Substitutions in a nanobody against a DUF3253 domain protein

The target is a DUF3253 domain-containing protein from a Planctomycetaceae bacterium: MQASDTLTPQLRDHCTQVLEAYLIRDAASRSASPDYSGWLDRITRMDGLTARDLTSAHGFLIAEGLLRFEITGRSVGLQYQVSTLGRDMLRKANATSEEDEPDARTDVEEPDTRSAA

The starting nanobody, numbered sequentially like the target, is: QVQLVESGGGLVQPRGSLRLSCAASGFTISIYLMSWYRQAPGKEREMVSTINFGGNPLNYSDSVKGRFTISRDNAKNTVYLHMNSLKPEDTAVYYCNAIGDADFPWGQGTQVTVSS

The predicted pose of the binder on its target:
Amino acid sequence: MQASDTLTPQLRDHCTQVLEAYLIRDAASRSASPDYSGWLDRITRMDGLTARDLTSAHGFLIAEGLLRFEITGRSVGLQYQVSTLGRDMLRKANATSEEDEPDARTDVEEPDTRSAA
Amino acid sequence: QVQLVESGGGLVQPRGSLRLSCAASGFTISIYLMSWYRQAPGKEREMVSTINFGGNPLNYSDSVKGRFTISRDNAKNTVYLHMNSLKPEDTAVYYCNAIGDADFPWGQGTQVTVSS
């Protein structure tokens, strides 16, 4: 389950980008059609990633349960869907990025925030 | 109550510019990918652009690349779409929404009409 523990920083970044790309395509497809199945064709091209990078990211994401795949449709092609765990991982990564400069003014730098209740 | 309120639309001439705003309440946009969509009469709603948590645009549809810019201001809980070089085919109702694990209700949208 330790998805990020065995990865290079580069592969981790690529996995984040691939998950984001699937989420974007899911939202776009869902907004365009009520008949959308929830399953997406494989992403085969992304700016800044080679085909090998995409293969490695897909392999890791599937192995860790962050991206699901299934044989769907009549063409017997693999289709993909971001899992709940994959969505949670992205949300946590975003929360870490925001904590450096939080947009809310609920925290102060004074020591009293450390034991406030 | 989750609410998204789009504004800034209007009637403009071709090659004109508009800045759309999307004010969110009931949730904090800072932890969501945020997208703009548009729906022209008789057409399906289409995604126009998406921006990630850190303010980097992730995509633009081919029809708007180079003309539209998405941005966000997490402190104001607001997403923007700056539209330049507008064309009649940009005429549509524009909506924003978050990409997340729950369907957020759509706002009423803001009408953009580019006259010819």
């Amino acid at each position: 389950m330790q998805a990020s523990d065995t990865l290079t920083p580069q592969l981790r970044d690529h996995c984040t980008q691939v998950l984001e790309a699937y989420l974007i395509r899911d939202a776009a497809s869902r907004s365009a059609s009520p008949d959308y199945s929830g399953w997406l064709d494989r992403i085969t091209r992304m700016d800044g990633l080679t085909a090998r990078d995409l293969t490695s990211a897909h392999g890791f994401l599937i192995a860790e349960g962050l991206l699901r795949f299934e044989i769907t449709g009549r063409s017997v092609g693999l289709q993909y869907q971001v899992s709940t765990l994959g969505r949670d991982m992205l949300r946590k990564a975003n929360a870490t990025s925001e904590e450096d400069e939080p947009d809310a003014r609920t925290d102060v730098e004074e020591p009293d925030t450390r034991s406030a209740a | 109550q989750v609410q998204l309120v789009e504004s800034g639309g209007g009637l403009v001439q071709p090659r004109g510019s508009l800045r759309l705003s999307c004010a969110a309440s009931g949730f904090t946009i800072s932890i969501y990918l945020m997208s703009w969509y548009r729906q022209a009469p008789g057409k399906e709603r289409e995604m126009v652009s998406t921006i990630n948590f850190g303010g980097n645009p992730l995509n633009y549809s081919d029809s708007v690349k180079g003309r539209f810019t998405i941005s966000r201001d997490n402190a104001k809980n607001t997403v923007y779409l700056h539209m330049n070089s507008l064309k009649p085919e940009d005429t549509a109702v524009y909506y924003c929404n978050a990409i997340g694990d729950a369907d957020f209700p759509w706002g009423q949208g803001t009408q953009v009409t580019v006259s010819s």

All structures and binding outcomes here are computed predictions, not measurements.

Tyr32→Thr + Asp101→Gln is a probable large impairment to binding. In the starting design, our incumbent, Tyr32 of CDR1 grazes target Asn94, while Asp101 of CDR3 forms a salt bridge with target Arg91 despite lying near target Asp88. The variant has no reliable pose. Neutral glutamine cannot keep the salt bridge, but losing the aromatic ring may also matter.

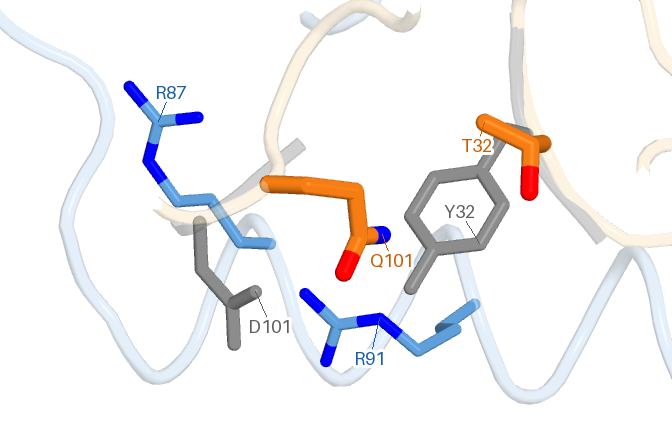
Asp101→Gln and Tyr32→Thr are overlaid on the earlier pose near Arg87 and Arg91, with old side chains gray, new ones orange and target residues blue. Dashes in these pictures mark polar contacts in a single prediction; the text follows the consensus of the predictions, so the two can differ.

Adding Gly54→Arg + Asn56→Gly + Gly100→Val should make binding weaker. Neither CDR2 position had a steady contact, and Arg54 now only brushes target Asn94. Val100 keeps glycine's backbone hydrogen bond to target Arg87, so the contacts leave the loss unexplained.

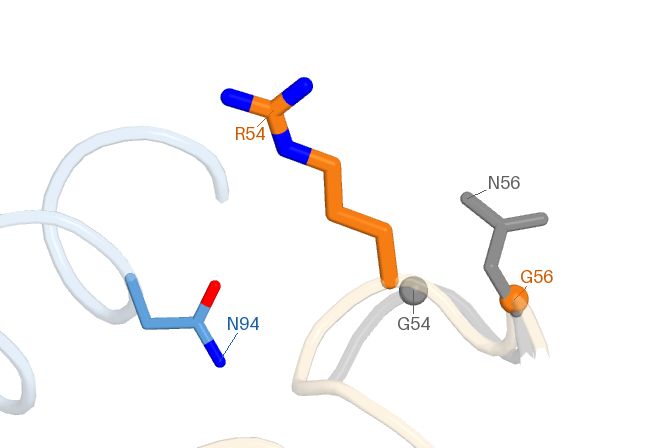
Gly54→Arg and Asn56→Gly are shown with target Asn94.

Against the incumbent, Pro57→Ile + Gly100→Pro likely loses heavily on binding. Ile57 in CDR2 gains only glancing contact with target Glu20 and Ser115. Pro100 rests against target Leu23 and Arg87 but loses the backbone hydrogen bond, and the shifted pose parts framework Glu44 from target Ala32. Proline is rigid and lacks an amide hydrogen, which may suit this loop poorly.

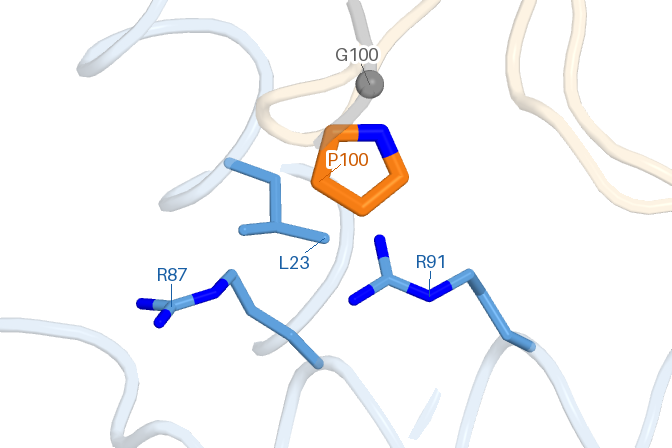
Gly100→Pro is shown with target Leu23, Arg87 and Arg91.

With Thr28→Val + Leu33→Asp, the nanobody is predicted to bind much more loosely. These CDR1 positions had only light contacts, Thr28 with target Asp103 and Leu33 with target Glu20, yet no dependable pose remains. Replacing a hydrophobic residue with a carboxylate beside an acidic one is a plausible cause.

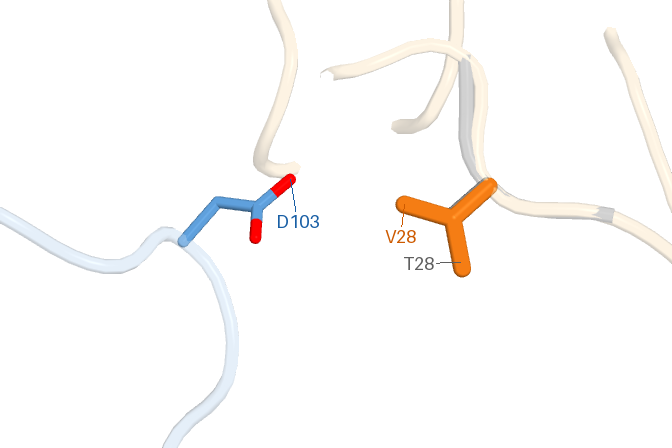
Thr28→Val is overlaid on the earlier pose near target Asp103.

As a variant of the incumbent, Thr50→Ile + Ile99→Thr + Gly100→Asn is expected to be a far weaker binder. Thr50 of CDR2 lay against target Ile24, Ile99 of CDR3 covered target Leu23, Ile24 and Ala27, and Gly100 bonded to target Arg87. The complex becomes uncertain. Threonine, smaller and more polar, probably covers that hydrophobic helix face poorly, though all three substitutions are suspects.

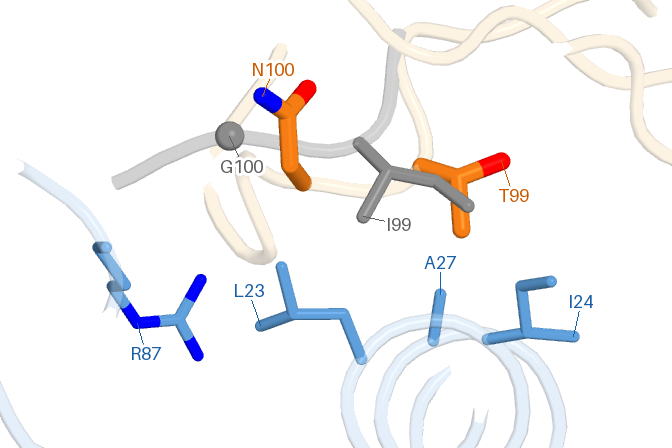
Ile99→Thr and Gly100→Asn are overlaid on the earlier pose near target Leu23, Ile24, Ala27 and Arg87.

Ser30→Val + Asn52→Gln is a probable severe impairment. Ser30 of CDR1 made a backbone hydrogen bond to target Asn94, and Asn52 of CDR2 skimmed target Glu20. Valine could in principle keep a backbone bond, and glutamine keeps the amide, so these contacts do not explain why no credible pose emerges.

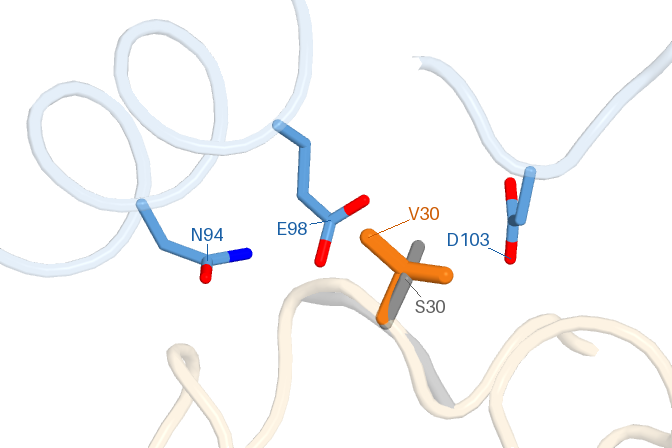
Ser30→Val is overlaid on the earlier pose near target Asn94, Glu98 and Asp103.

Adding Ile31→Leu + Asn59→Glu should leave binding about the same. Position 31 in CDR1 exchanges target Arg91 for target Pro102, and position 59 in CDR2 goes from grazing target Ile24 to resting on it. The pose moves, and binder Glu44 leaves target Ala32. Gains and losses seem to cancel, and the incumbent stays.

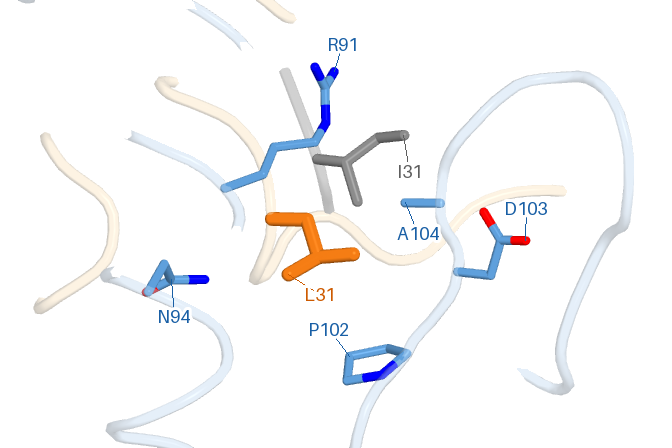
Ile31→Leu is shown with target Arg91, Asn94, Pro102, Asp103 and Ala104.

Against the incumbent, Thr28→Phe + Phe53→Asn + Ala102→Asp likely wins on binding. Phe28 gives up threonine's faint contact with target Asp103, and position 102 in CDR3 has no steady partner before or after. Asn53 in CDR2 lies against target Asn94, as phenylalanine did. A small polar group may suit that neighbor better, but the pose also shifts, and no substitution can claim the gain alone. All three enter the new incumbent.

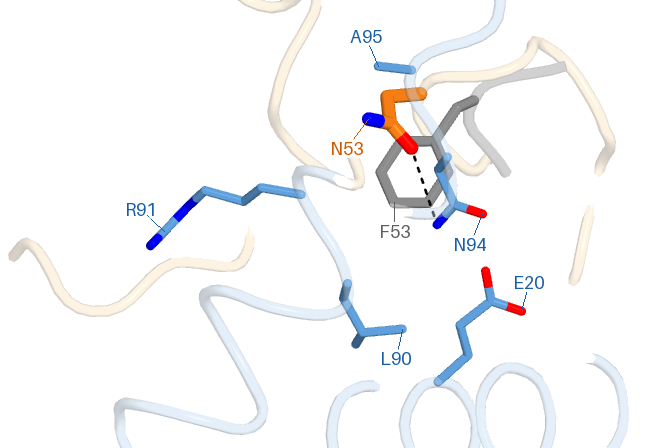
Phe53→Asn is shown with target Glu20, Leu90, Arg91, Asn94 and Ala95.

With Ile31→Trp + Asn52→Trp + Asn53→Tyr, predicted binding is far looser. In the incumbent, Ile31 contacts target Arg91, Asn52 now hydrogen-bonds to target Glu20, and Asn53 meets target Asn94. The variant finds no convincing pose, perhaps because three bulky rings crowd the interface and displace the bond to Glu20.

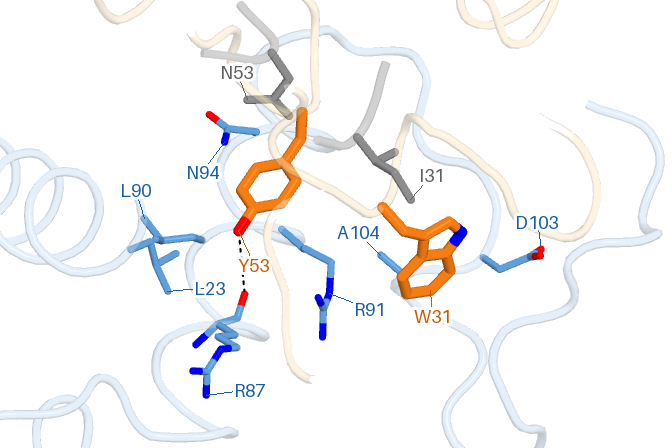
Asn53→Tyr and Ile31→Trp are shown with target residues including Arg87, Arg91 and Asn94.

As a variant of the incumbent, Asn53→Ser + Ile99→Leu + Asp103→Ser is a stronger predicted binder. Ser53 keeps the contact with target Asn94 and adds a hydrogen bond to it. Leu99 holds target Ile24 and Ala27 but releases Leu23, and binder position 103 still has no steady partner. In the shifted pose, Ile31 gains a backbone bond to target Asn94 and contact with Ala95, Tyr32 settles against target Arg91, and Gly100 loses its bond to target Arg87. Closer engagement around Asn94 may explain the gain. This design becomes the incumbent.

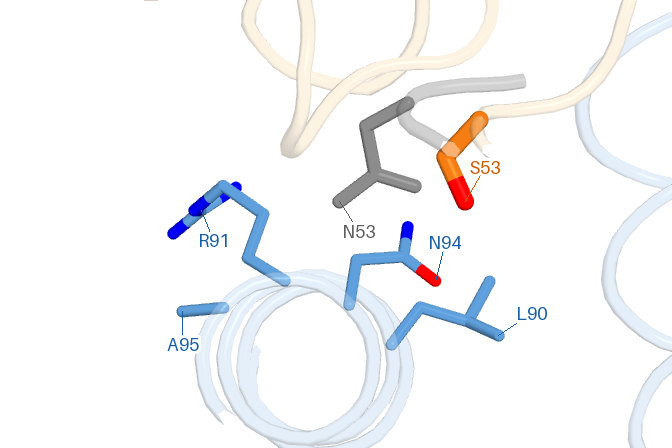
Asn53→Ser is shown with target Leu90, Arg91, Asn94 and Ala95.

Ser53→Asn + Gly54→Arg + Asn56→Thr is a probable wash. Asn53 preserves the hydrogen bond to target Asn94, Arg54 adds another, and Thr56 makes no steady contact. As the pose moves, Leu99 regains target Leu23, but Ile31 loses its hold on target Asn94 and Ala95, and Gly100 loses the backbone bond it now makes to target Arg91. The exchange appears even, so the incumbent stands.

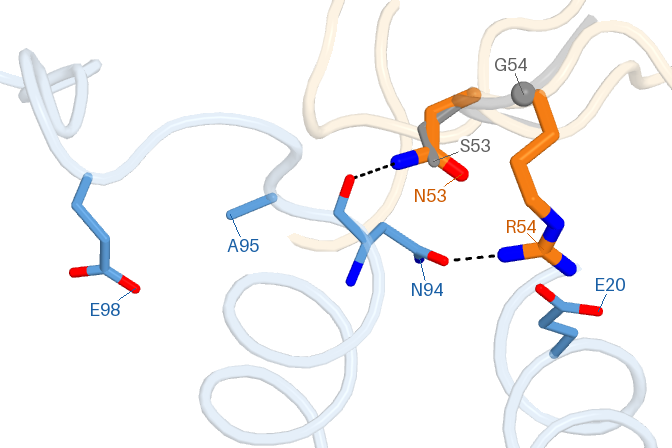
Ser53→Asn and Gly54→Arg are shown with target Glu20, Asn94, Ala95 and Glu98.

Adding Thr50→Asn + Asp101→Phe should make binding much weaker. Thr50 sat against target Ile24, while Asp101 by now only grazed target Arg87 and Arg91. No reliable pose remains. Asparagine lacks threonine's methyl group for meeting isoleucine, and phenylalanine removes a negative charge near two arginines. Either could be costly.

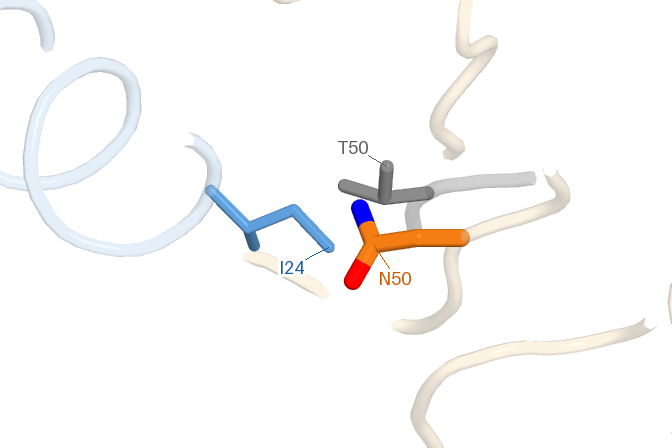
Thr50→Asn is shown with target Ile24.

Against the incumbent, Gly54→Arg + Phe104→Ile likely wins on binding. Arg54 reaches lightly to target Glu20, Asn94 and Ser97, where glycine had no steady contact, and position 104 in CDR3 has none with either side chain. The pose shifts, bringing Leu33 onto target Ile24, which may be the useful change. Arg54 has also appeared in a loss and a tie, so it cannot simply take the credit. Both substitutions join the incumbent.

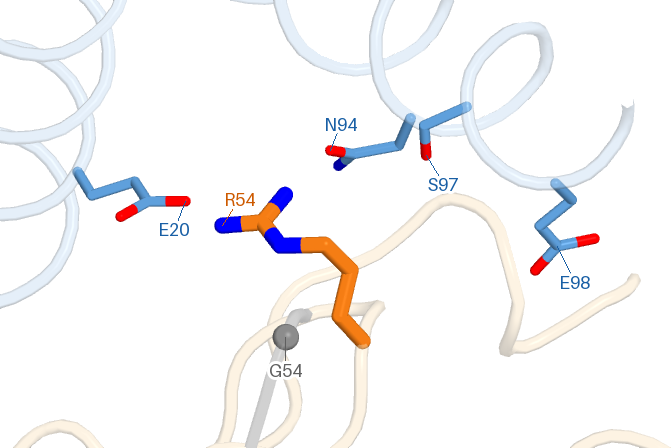
Gly54→Arg is shown with target Glu20, Asn94, Ser97 and Glu98.

With Tyr32→Phe + Leu99→Ser, the nanobody is modelled to bind far more loosely. Phe32 only brushes target Arg91, which tyrosine lay against. Ser99 loses target Ile24 and scarcely reaches Ala27. In the altered pose, Leu33 slides from target Ile24 to Leu23, and Gly100 loses its bond to target Arg91. A small polar residue at 99 again seems inadequate, though the missing tyrosine hydroxyl may contribute.

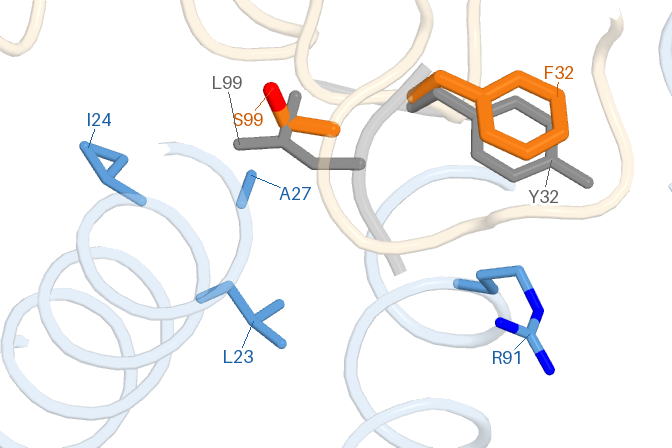
Leu99→Ser and Tyr32→Phe are shown with target Leu23, Ile24, Ala27 and Arg91.

As a variant of the incumbent, Leu58→Ile + Leu99→Trp is expected to be a much weaker binder. Leu58 of CDR2 covered target Glu20 and Ile24, and Leu99 covered target Ile24 and Ala27. Both replacements are hydrophobic, yet no dependable pose results. Shape probably matters too, since tryptophan is much larger and isoleucine branches nearer the backbone.

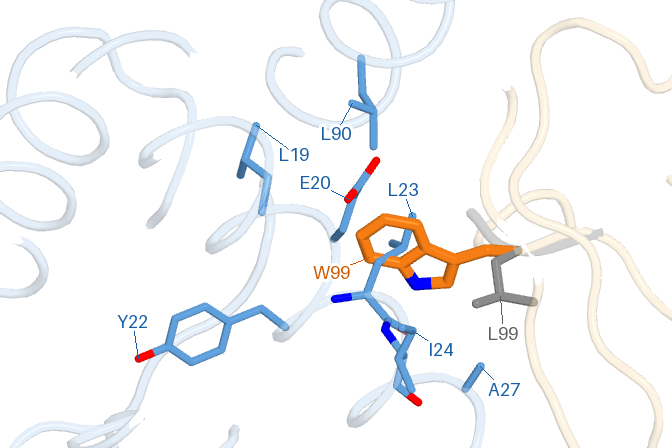
Leu99→Trp is overlaid on the earlier pose near target residues including Leu23, Ile24 and Ala27.

Leu33→Asn + Leu58→Gly is a probable large impairment. Both leucines rested on target Glu20 and Ile24, and without them the complex is uncertain. Neither a polar amide nor glycine is likely to replace their nonpolar surface, so the incumbent is kept.

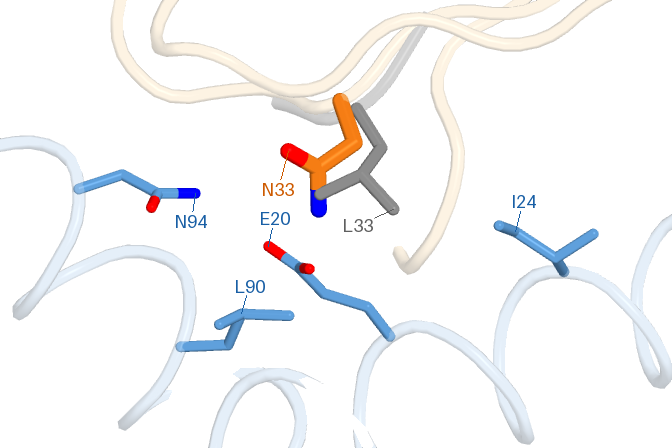
Leu33→Asn is overlaid on the earlier pose near target Glu20, Ile24, Leu90 and Asn94.

The best design carries Thr28→Phe + Phe53→Ser + Gly54→Arg + Ile99→Leu + Ala102→Asp + Asp103→Ser + Phe104→Ile and is predicted to bind far better than the start, with a confidently modelled interface. Its sequence is: QVQLVESGGGLVQPRGSLRLSCAASGFFISIYLMSWYRQAPGKEREMVSTINSRGNPLNYSDSVKGRFTISRDNAKNTVYLHMNSLKPEDTAVYYCNALGDDSIPWGQGTQVTVSS

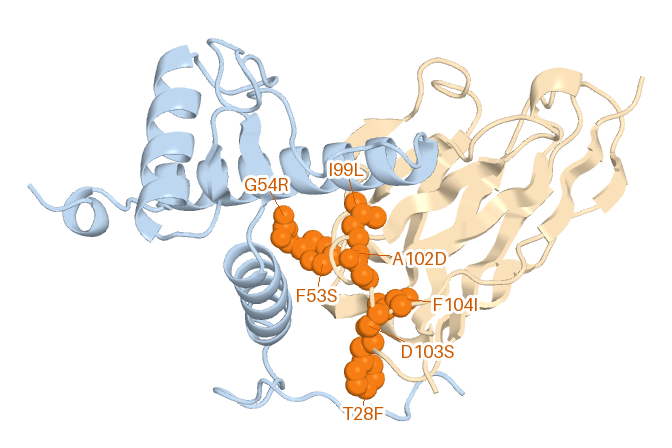
The final complex shows the target in pale blue and the binder in pale orange, with side chains that differ from the start as orange spheres.

The predictions favor a binder that covers two helical patches. On the first, around target Glu20, Ile24, Ala27 and Ala28, they favor medium-sized, mostly nonpolar side chains: Leu33, Met47, Thr50, Leu58 and Leu99. Beside these, framework Tyr37 and the Arg45 backbone meet target Ser31, and Glu44 meets target Ala32. On the second, around target Arg91, Asn94 and Ala95, they favor a small hydrogen-bonding residue at binder position 53, packing from Ile31 and Tyr32, and backbone bonds from Ile31 and Gly100. Outside both patches, binder Phe28 lies against target Pro111.

The predictions disfavor polar or very bulky residues at binder position 99, removing the leucines at 33 and 58, clustering large aromatics at 31, 52 and 53, and replacing Tyr32, Thr50, Gly100 or Asp101. Every substitution was tested alongside others, so each preference is an inference from combinations.